User: Which surface does this nanobody cover on its target, a DUF167 domain-containing protein from unclassified Candidatus Aminicenantes?

Target: MARMLAVKAQPRSKSPGVEELGPDRFRVRVRAAPEKGKANAEIAERLAAHLGVSPSRLSLVRGAASSRKLFRLET

Starting nanobody: QVQLQESGGGSVQPGGSLTLSCAASGYTSSIFMMGWFRQAPGKENEGVAAIYLDFDVTTYADSVKGRFTISRDNAKDTVYLRMNSLKPEDTAIYYCASRSLSPGRRRESRYWGQGTQVTVSS

Model: It covers a patch of strands and adjoining loops. CDR2 lies over target M1, M4, A6, V61, R62 and R68 to L70, while CDR3 meets the stretch from target E19 to R25. Numbering is sequential along each chain, without an antibody scheme. All structures and binding effects here are computed, not measured.

User: Binder D54 forms a salt bridge with target R68, and D56 grazes target R62. What do the substitutions D54Y and D56I do together?

Model: The variant is predicted to bind more weakly than its parent, here the starting design. No reliable pose emerges. Tyrosine cannot keep the salt bridge, which may matter, but the two effects cannot be separated.

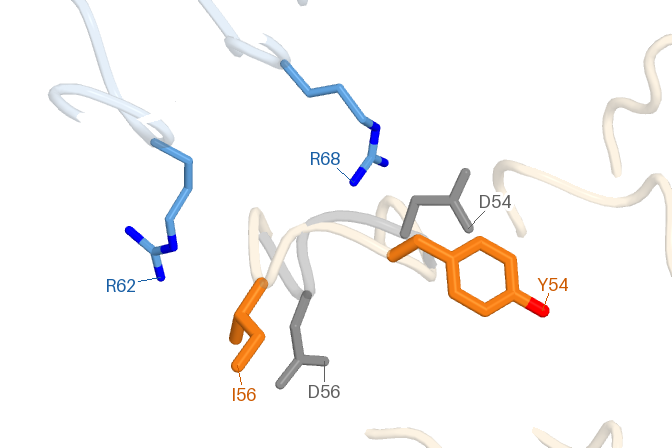
D54Y and D56I overlaid on the parent's pose near target R62 and R68, with old side chains gray, new ones orange and target residues blue. Throughout, dashed lines are the polar contacts of just the one model drawn; the description keeps to bonds found in a majority of the models.

User: Binder F55 rests on target A6, R62, R68, K69 and L70. Binder R106 pairs with target E19, hydrogen-bonds to the E20 backbone and touches L21. What about F55W with R106D?

Model: Predicted affinity rises, and this becomes the parent. W55 keeps most of that packing and hydrogen-bonds to the backbones of target R62 and R68, while D106 only brushes target L21. Binder R99 trades its salt bridge with target D24 for a bond to the P23 backbone. Tryptophan's broad ring and NH donor plausibly help, though neither substitution is isolated.

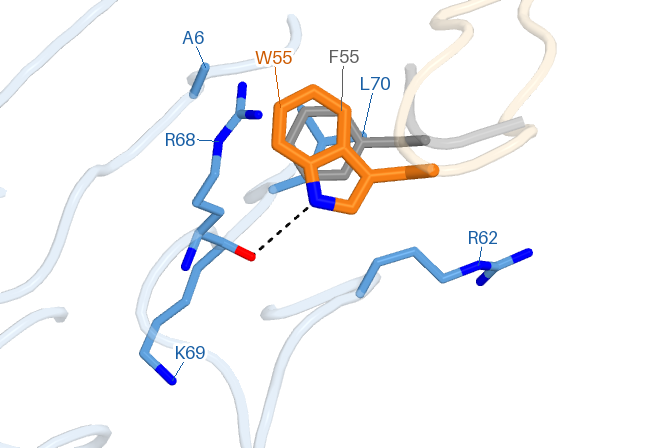
F55W beside target A6, R62, R68, K69 and L70.

User: In this parent, T59 packs against target M1 and hydrogen-bonds to the A2 backbone. How does T59S fare?

Model: It is predicted to diminish binding. Serine retains the hydrogen bond but loses M1, suggesting that threonine's methyl group supplies useful packing.

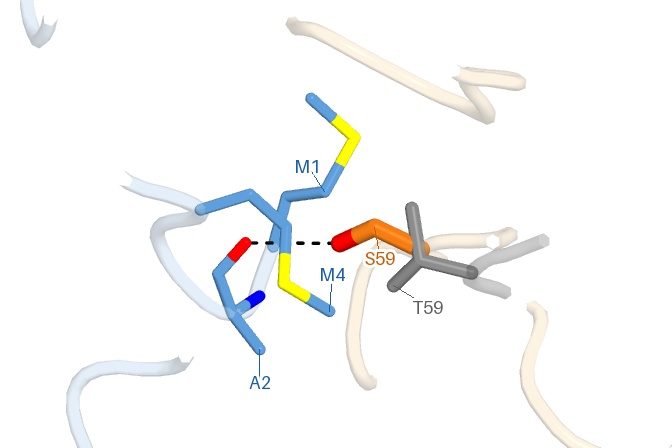
T59S near target M1, A2 and M4.

User: And T59G, at that same contact with target M1 and A2?

Model: Predicted affinity falls sharply, with no dependable pose. Glycine has neither methyl nor hydroxyl, and its flexibility may also loosen the binder's strand.

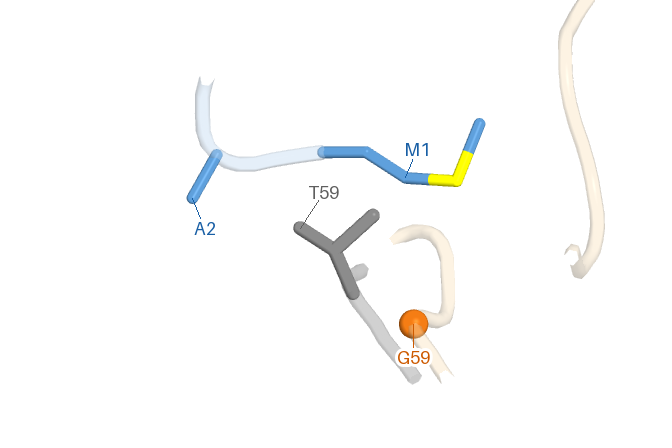
T59G near target M1 and A2.

User: Binder W55 lies against target R62, R68, K69 and L70. What happens with W55D?

Model: The calculation strongly disfavors it and settles on no clear pose. Although the neighbors are mostly basic, their long aliphatic stems probably need a broad surface that aspartate cannot offer.

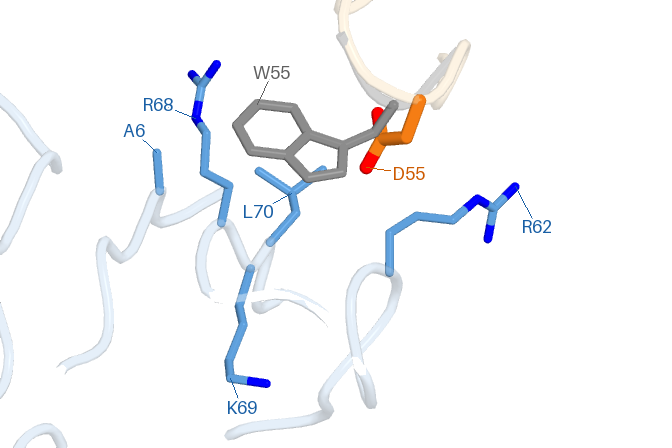
W55D overlaid on the parent's pose among target A6, R62, R68, K69 and L70.

User: In CDR1, F32 leans on target R25. What does F32L do?

Model: This variant is predicted to bind much more weakly, and its placement is uncertain. Leucine remains hydrophobic but lacks the flat aromatic face that likely suits arginine.

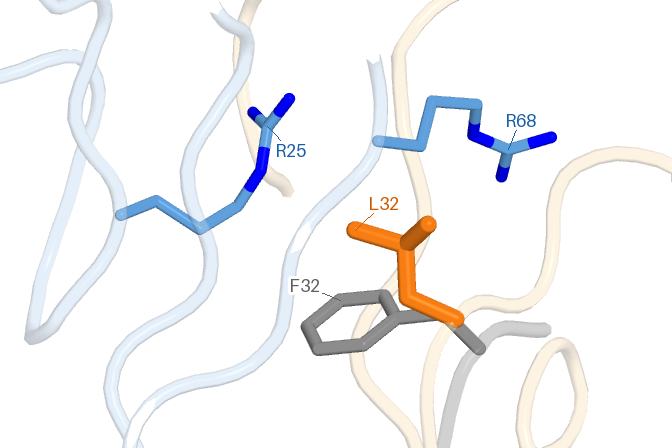
F32L with target R25 and R68.

User: W55 sits by target R62 and R68 to L70, T59 meets target M1 and A2, and R110 skims target P23. How about W55Y, T59Y and R110K?

Model: The combination is predicted to be strongly deleterious and yields no trustworthy pose. Tyrosine lacks the indole NH at 55 and may be too bulky at 59, but no single cause can be assigned.

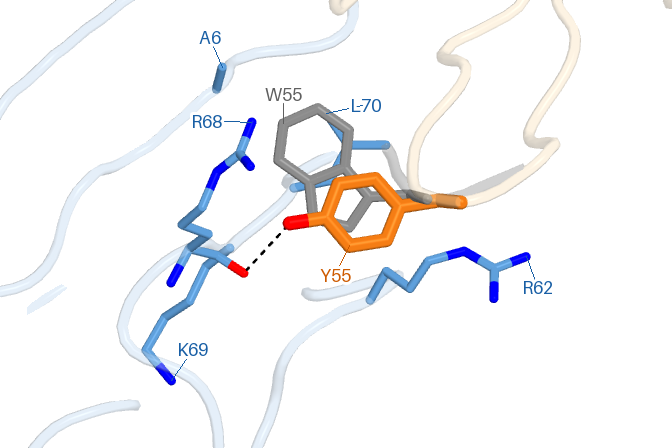
W55Y beside target A6, R62, R68, K69 and L70.

User: Binder D56 makes only glancing contact with target R62. What does D56Y do alone?

Model: Predicted affinity falls, and the pose is unresolved. So faint a contact explains little; aspartate might support the CDR2 turn or complement the nearby positive charge.

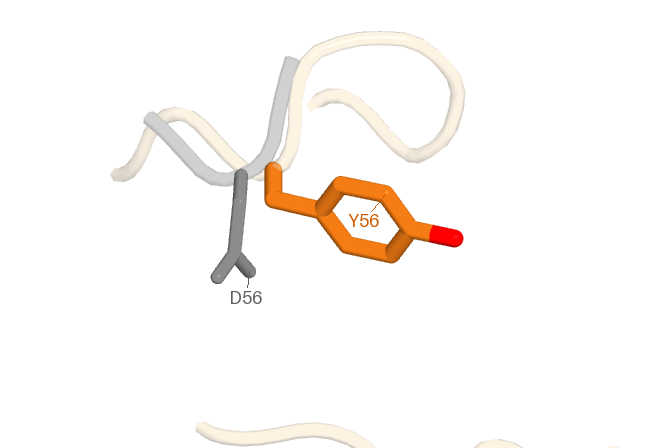
D56Y, with no target residue close enough to be drawn.

User: In CDR3, R105 has no lasting target contact, E108 now forms a salt bridge with target R25, and R110 skims target P23. What of R105G, E108T and R110Y?

Model: Together they are predicted to diminish binding greatly, leaving no convincing pose. Losing the acid that pairs with R25 is a plausible cause, though the other substitutions may contribute.

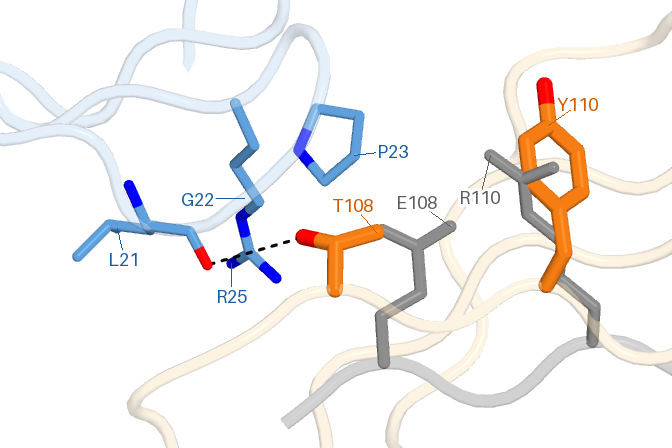
E108T and R110Y near target L21, G22, P23 and R25.

User: Binder L101 just brushes target R25 in the parent. How does L101V do?

Model: It is predicted to boost binding and is carried forward. Valine touches R25 just as lightly, and binder T59 loses its bond to target A2, so the contacts do not explain the gain.

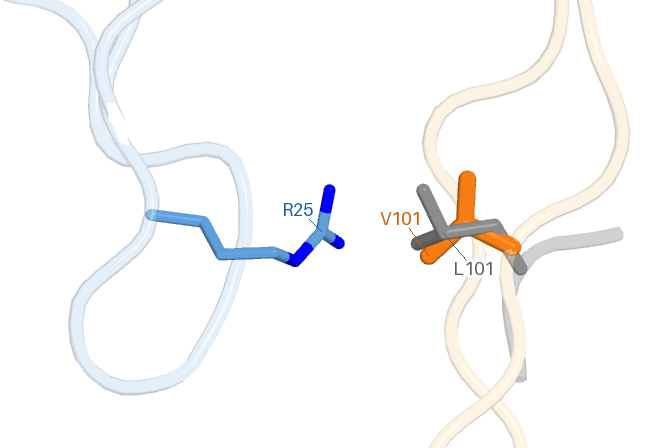
L101V beside target R25.

User: W55 now covers target A6 as well as R62 and R68 to L70, and E108 still pairs with target R25. What about W55Q with E108D?

Model: The pair is predicted to bind far more weakly, without a well-defined pose. Aspartate preserves the charge at 108, whereas glutamine removes the ring at 55. That makes W55Q the likelier cause, consistent with W55D, though it is not isolated.

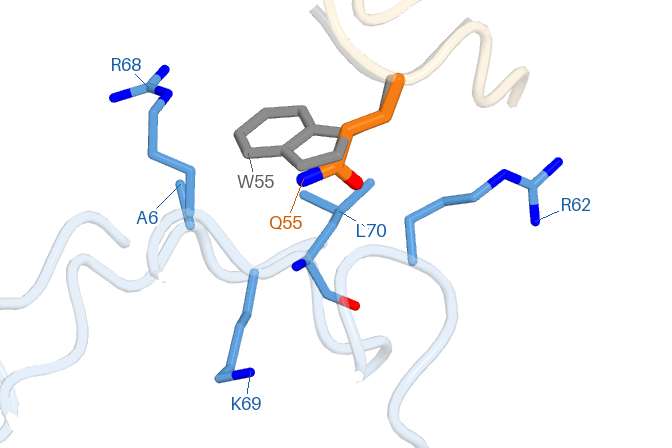
W55Q overlaid on the parent's pose among target A6, R62, R68, K69 and L70.

User: Binder Y52 packs against target M4 and L70. What is the effect of Y52W?

Model: It is disfavored by the calculation. W52 keeps both contacts and reaches target A6, but binder A50 loses target M1, and W55 loses its bond to the target R68 backbone. The larger ring seems to displace its neighbors.

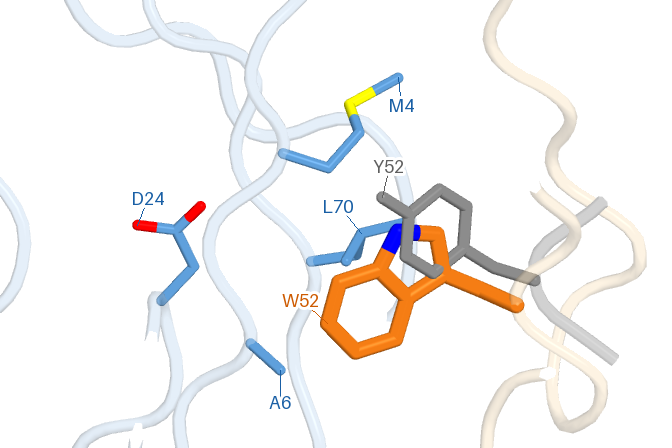
Y52W with target M4, A6, D24 and L70.

User: Binder V57 nestles against target V61, R62 and L70. And V57W?

Model: Predicted affinity falls steeply, and no pose is reliable. This spot probably has room for a compact hydrophobic side chain but not an indole.

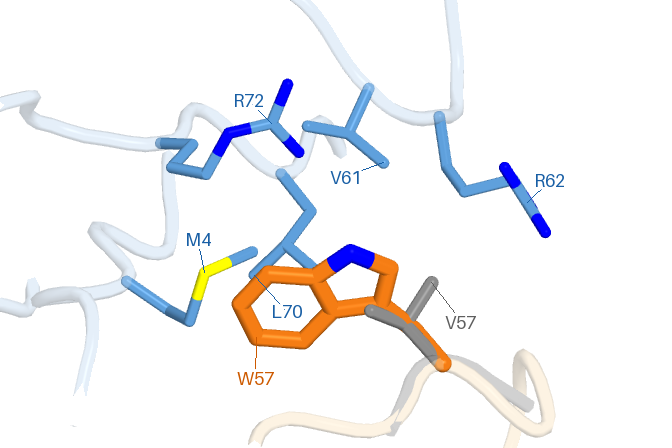
V57W overlaid on the parent's pose near target M4, V61, R62 and L70.

User: D54 still pairs with target R68, while R110 now makes no consistent contact. How do D54E and R110T fare?

Model: This variant is predicted to bind more tightly and becomes the parent. E54 keeps the salt bridge and also packs along R68, and binder V101 settles against target R25. T110 stays clear of the target. Glutamate's extra methylene may help, though removing a positive charge near a basic surface could too.

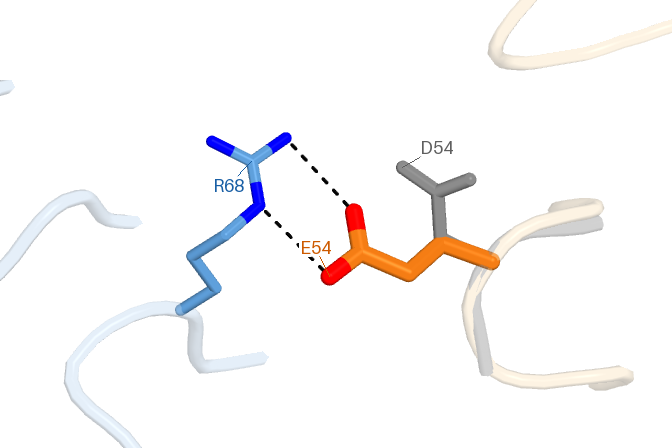
D54E beside target R68.

User: Binder F32 continues to rest on target R25. What does F32W do?

Model: It is predicted to be beneficial and is kept. W32 spans target R25 and A6. Binder R99 packs on target P23 and regains its salt bridge with D24, while V101 loses its packing on R25. Taken with F32L, this suggests the site rewards a broad aromatic face.

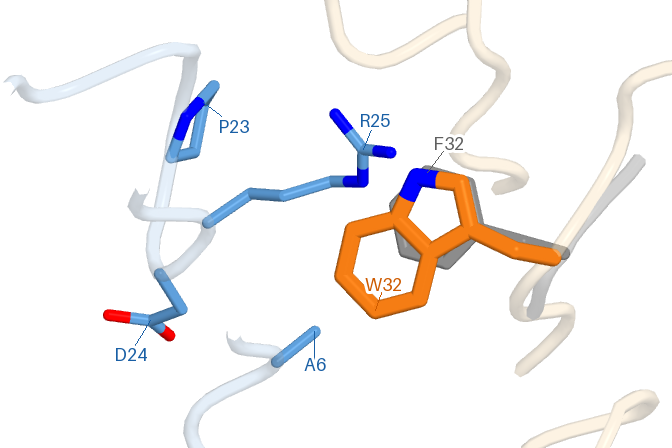
F32W with target A6, P23, D24 and R25.

User: Binder M33 and S102 have no persistent target contacts, and E108 packs and pairs with target R25. What about M33V, S102V and E108D?

Model: The calculation favors the trio, which is carried forward. Neither valine engages the target steadily. D108 retains the salt bridge, packs on target G22 and makes a backbone-to-backbone hydrogen bond with target L21. Binder R107 also reaches L21, and R99 bonds to the target P23 backbone, though A50 loses target M1. The shorter acid may draw CDR3 closer, but the valines could also shape the binder.

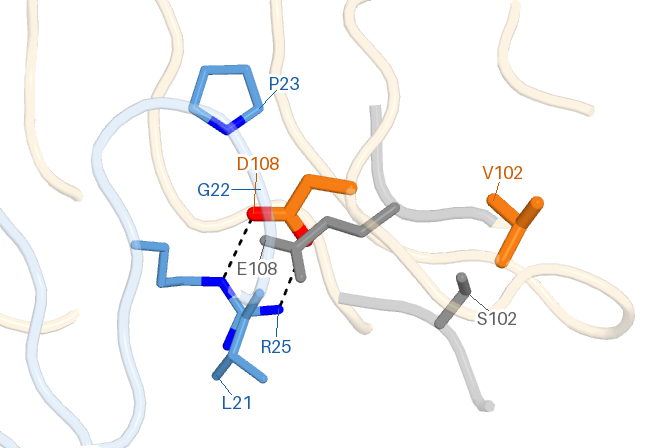
E108D and S102V near target L21, G22, P23 and R25.

User: Which design is best overall?

Model: That last variant, which has a confidently modelled interface and is predicted to bind much more tightly than the start. It carries F32W, M33V, D54E, F55W, L101V, S102V, R106D, E108D and R110T.

Final nanobody: QVQLQESGGGSVQPGGSLTLSCAASGYTSSIWVMGWFRQAPGKENEGVAAIYLEWDVTTYADSVKGRFTISRDNAKDTVYLRMNSLKPEDTAIYYCASRSVVPGRDRDSTYWGQGTQVTVSS

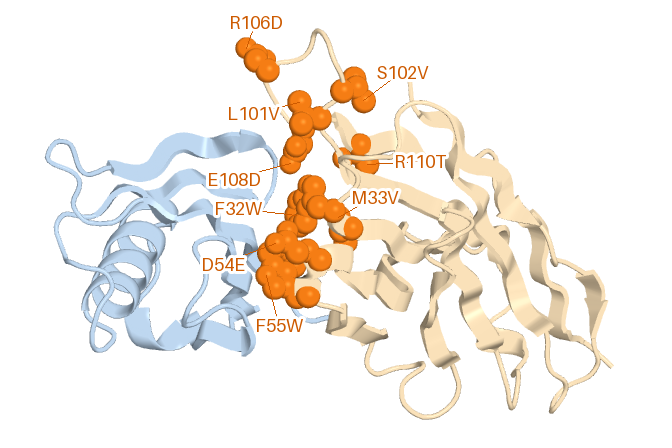
The final complex, with the target pale blue, the binder pale orange and side chains that differ from the start as orange spheres.

User: So what does this target want from a binder?

Model: The predictions favor broad aromatics against its arginines, with acids alongside. On the binder, that means W55 over target A6, R62 and R68 to L70, W32 against target A6 and R25, and acids at 54 and 108 pairing with target R68 and R25. Binder R99 and R107 engage the target's L21 to D24 stretch.

Around the target's hydrophobic M4 and L70, fit appears to matter more than bulk, favoring binder Y52, V57 and T59. The predictions also favor keeping D56 and shortening 101 to valine, for reasons the contacts leave open. They argue against losing the rings at 32 and 55, trimming 59, placing tryptophan at 52 or 57 and, less certainly, neutralizing 54 or 108.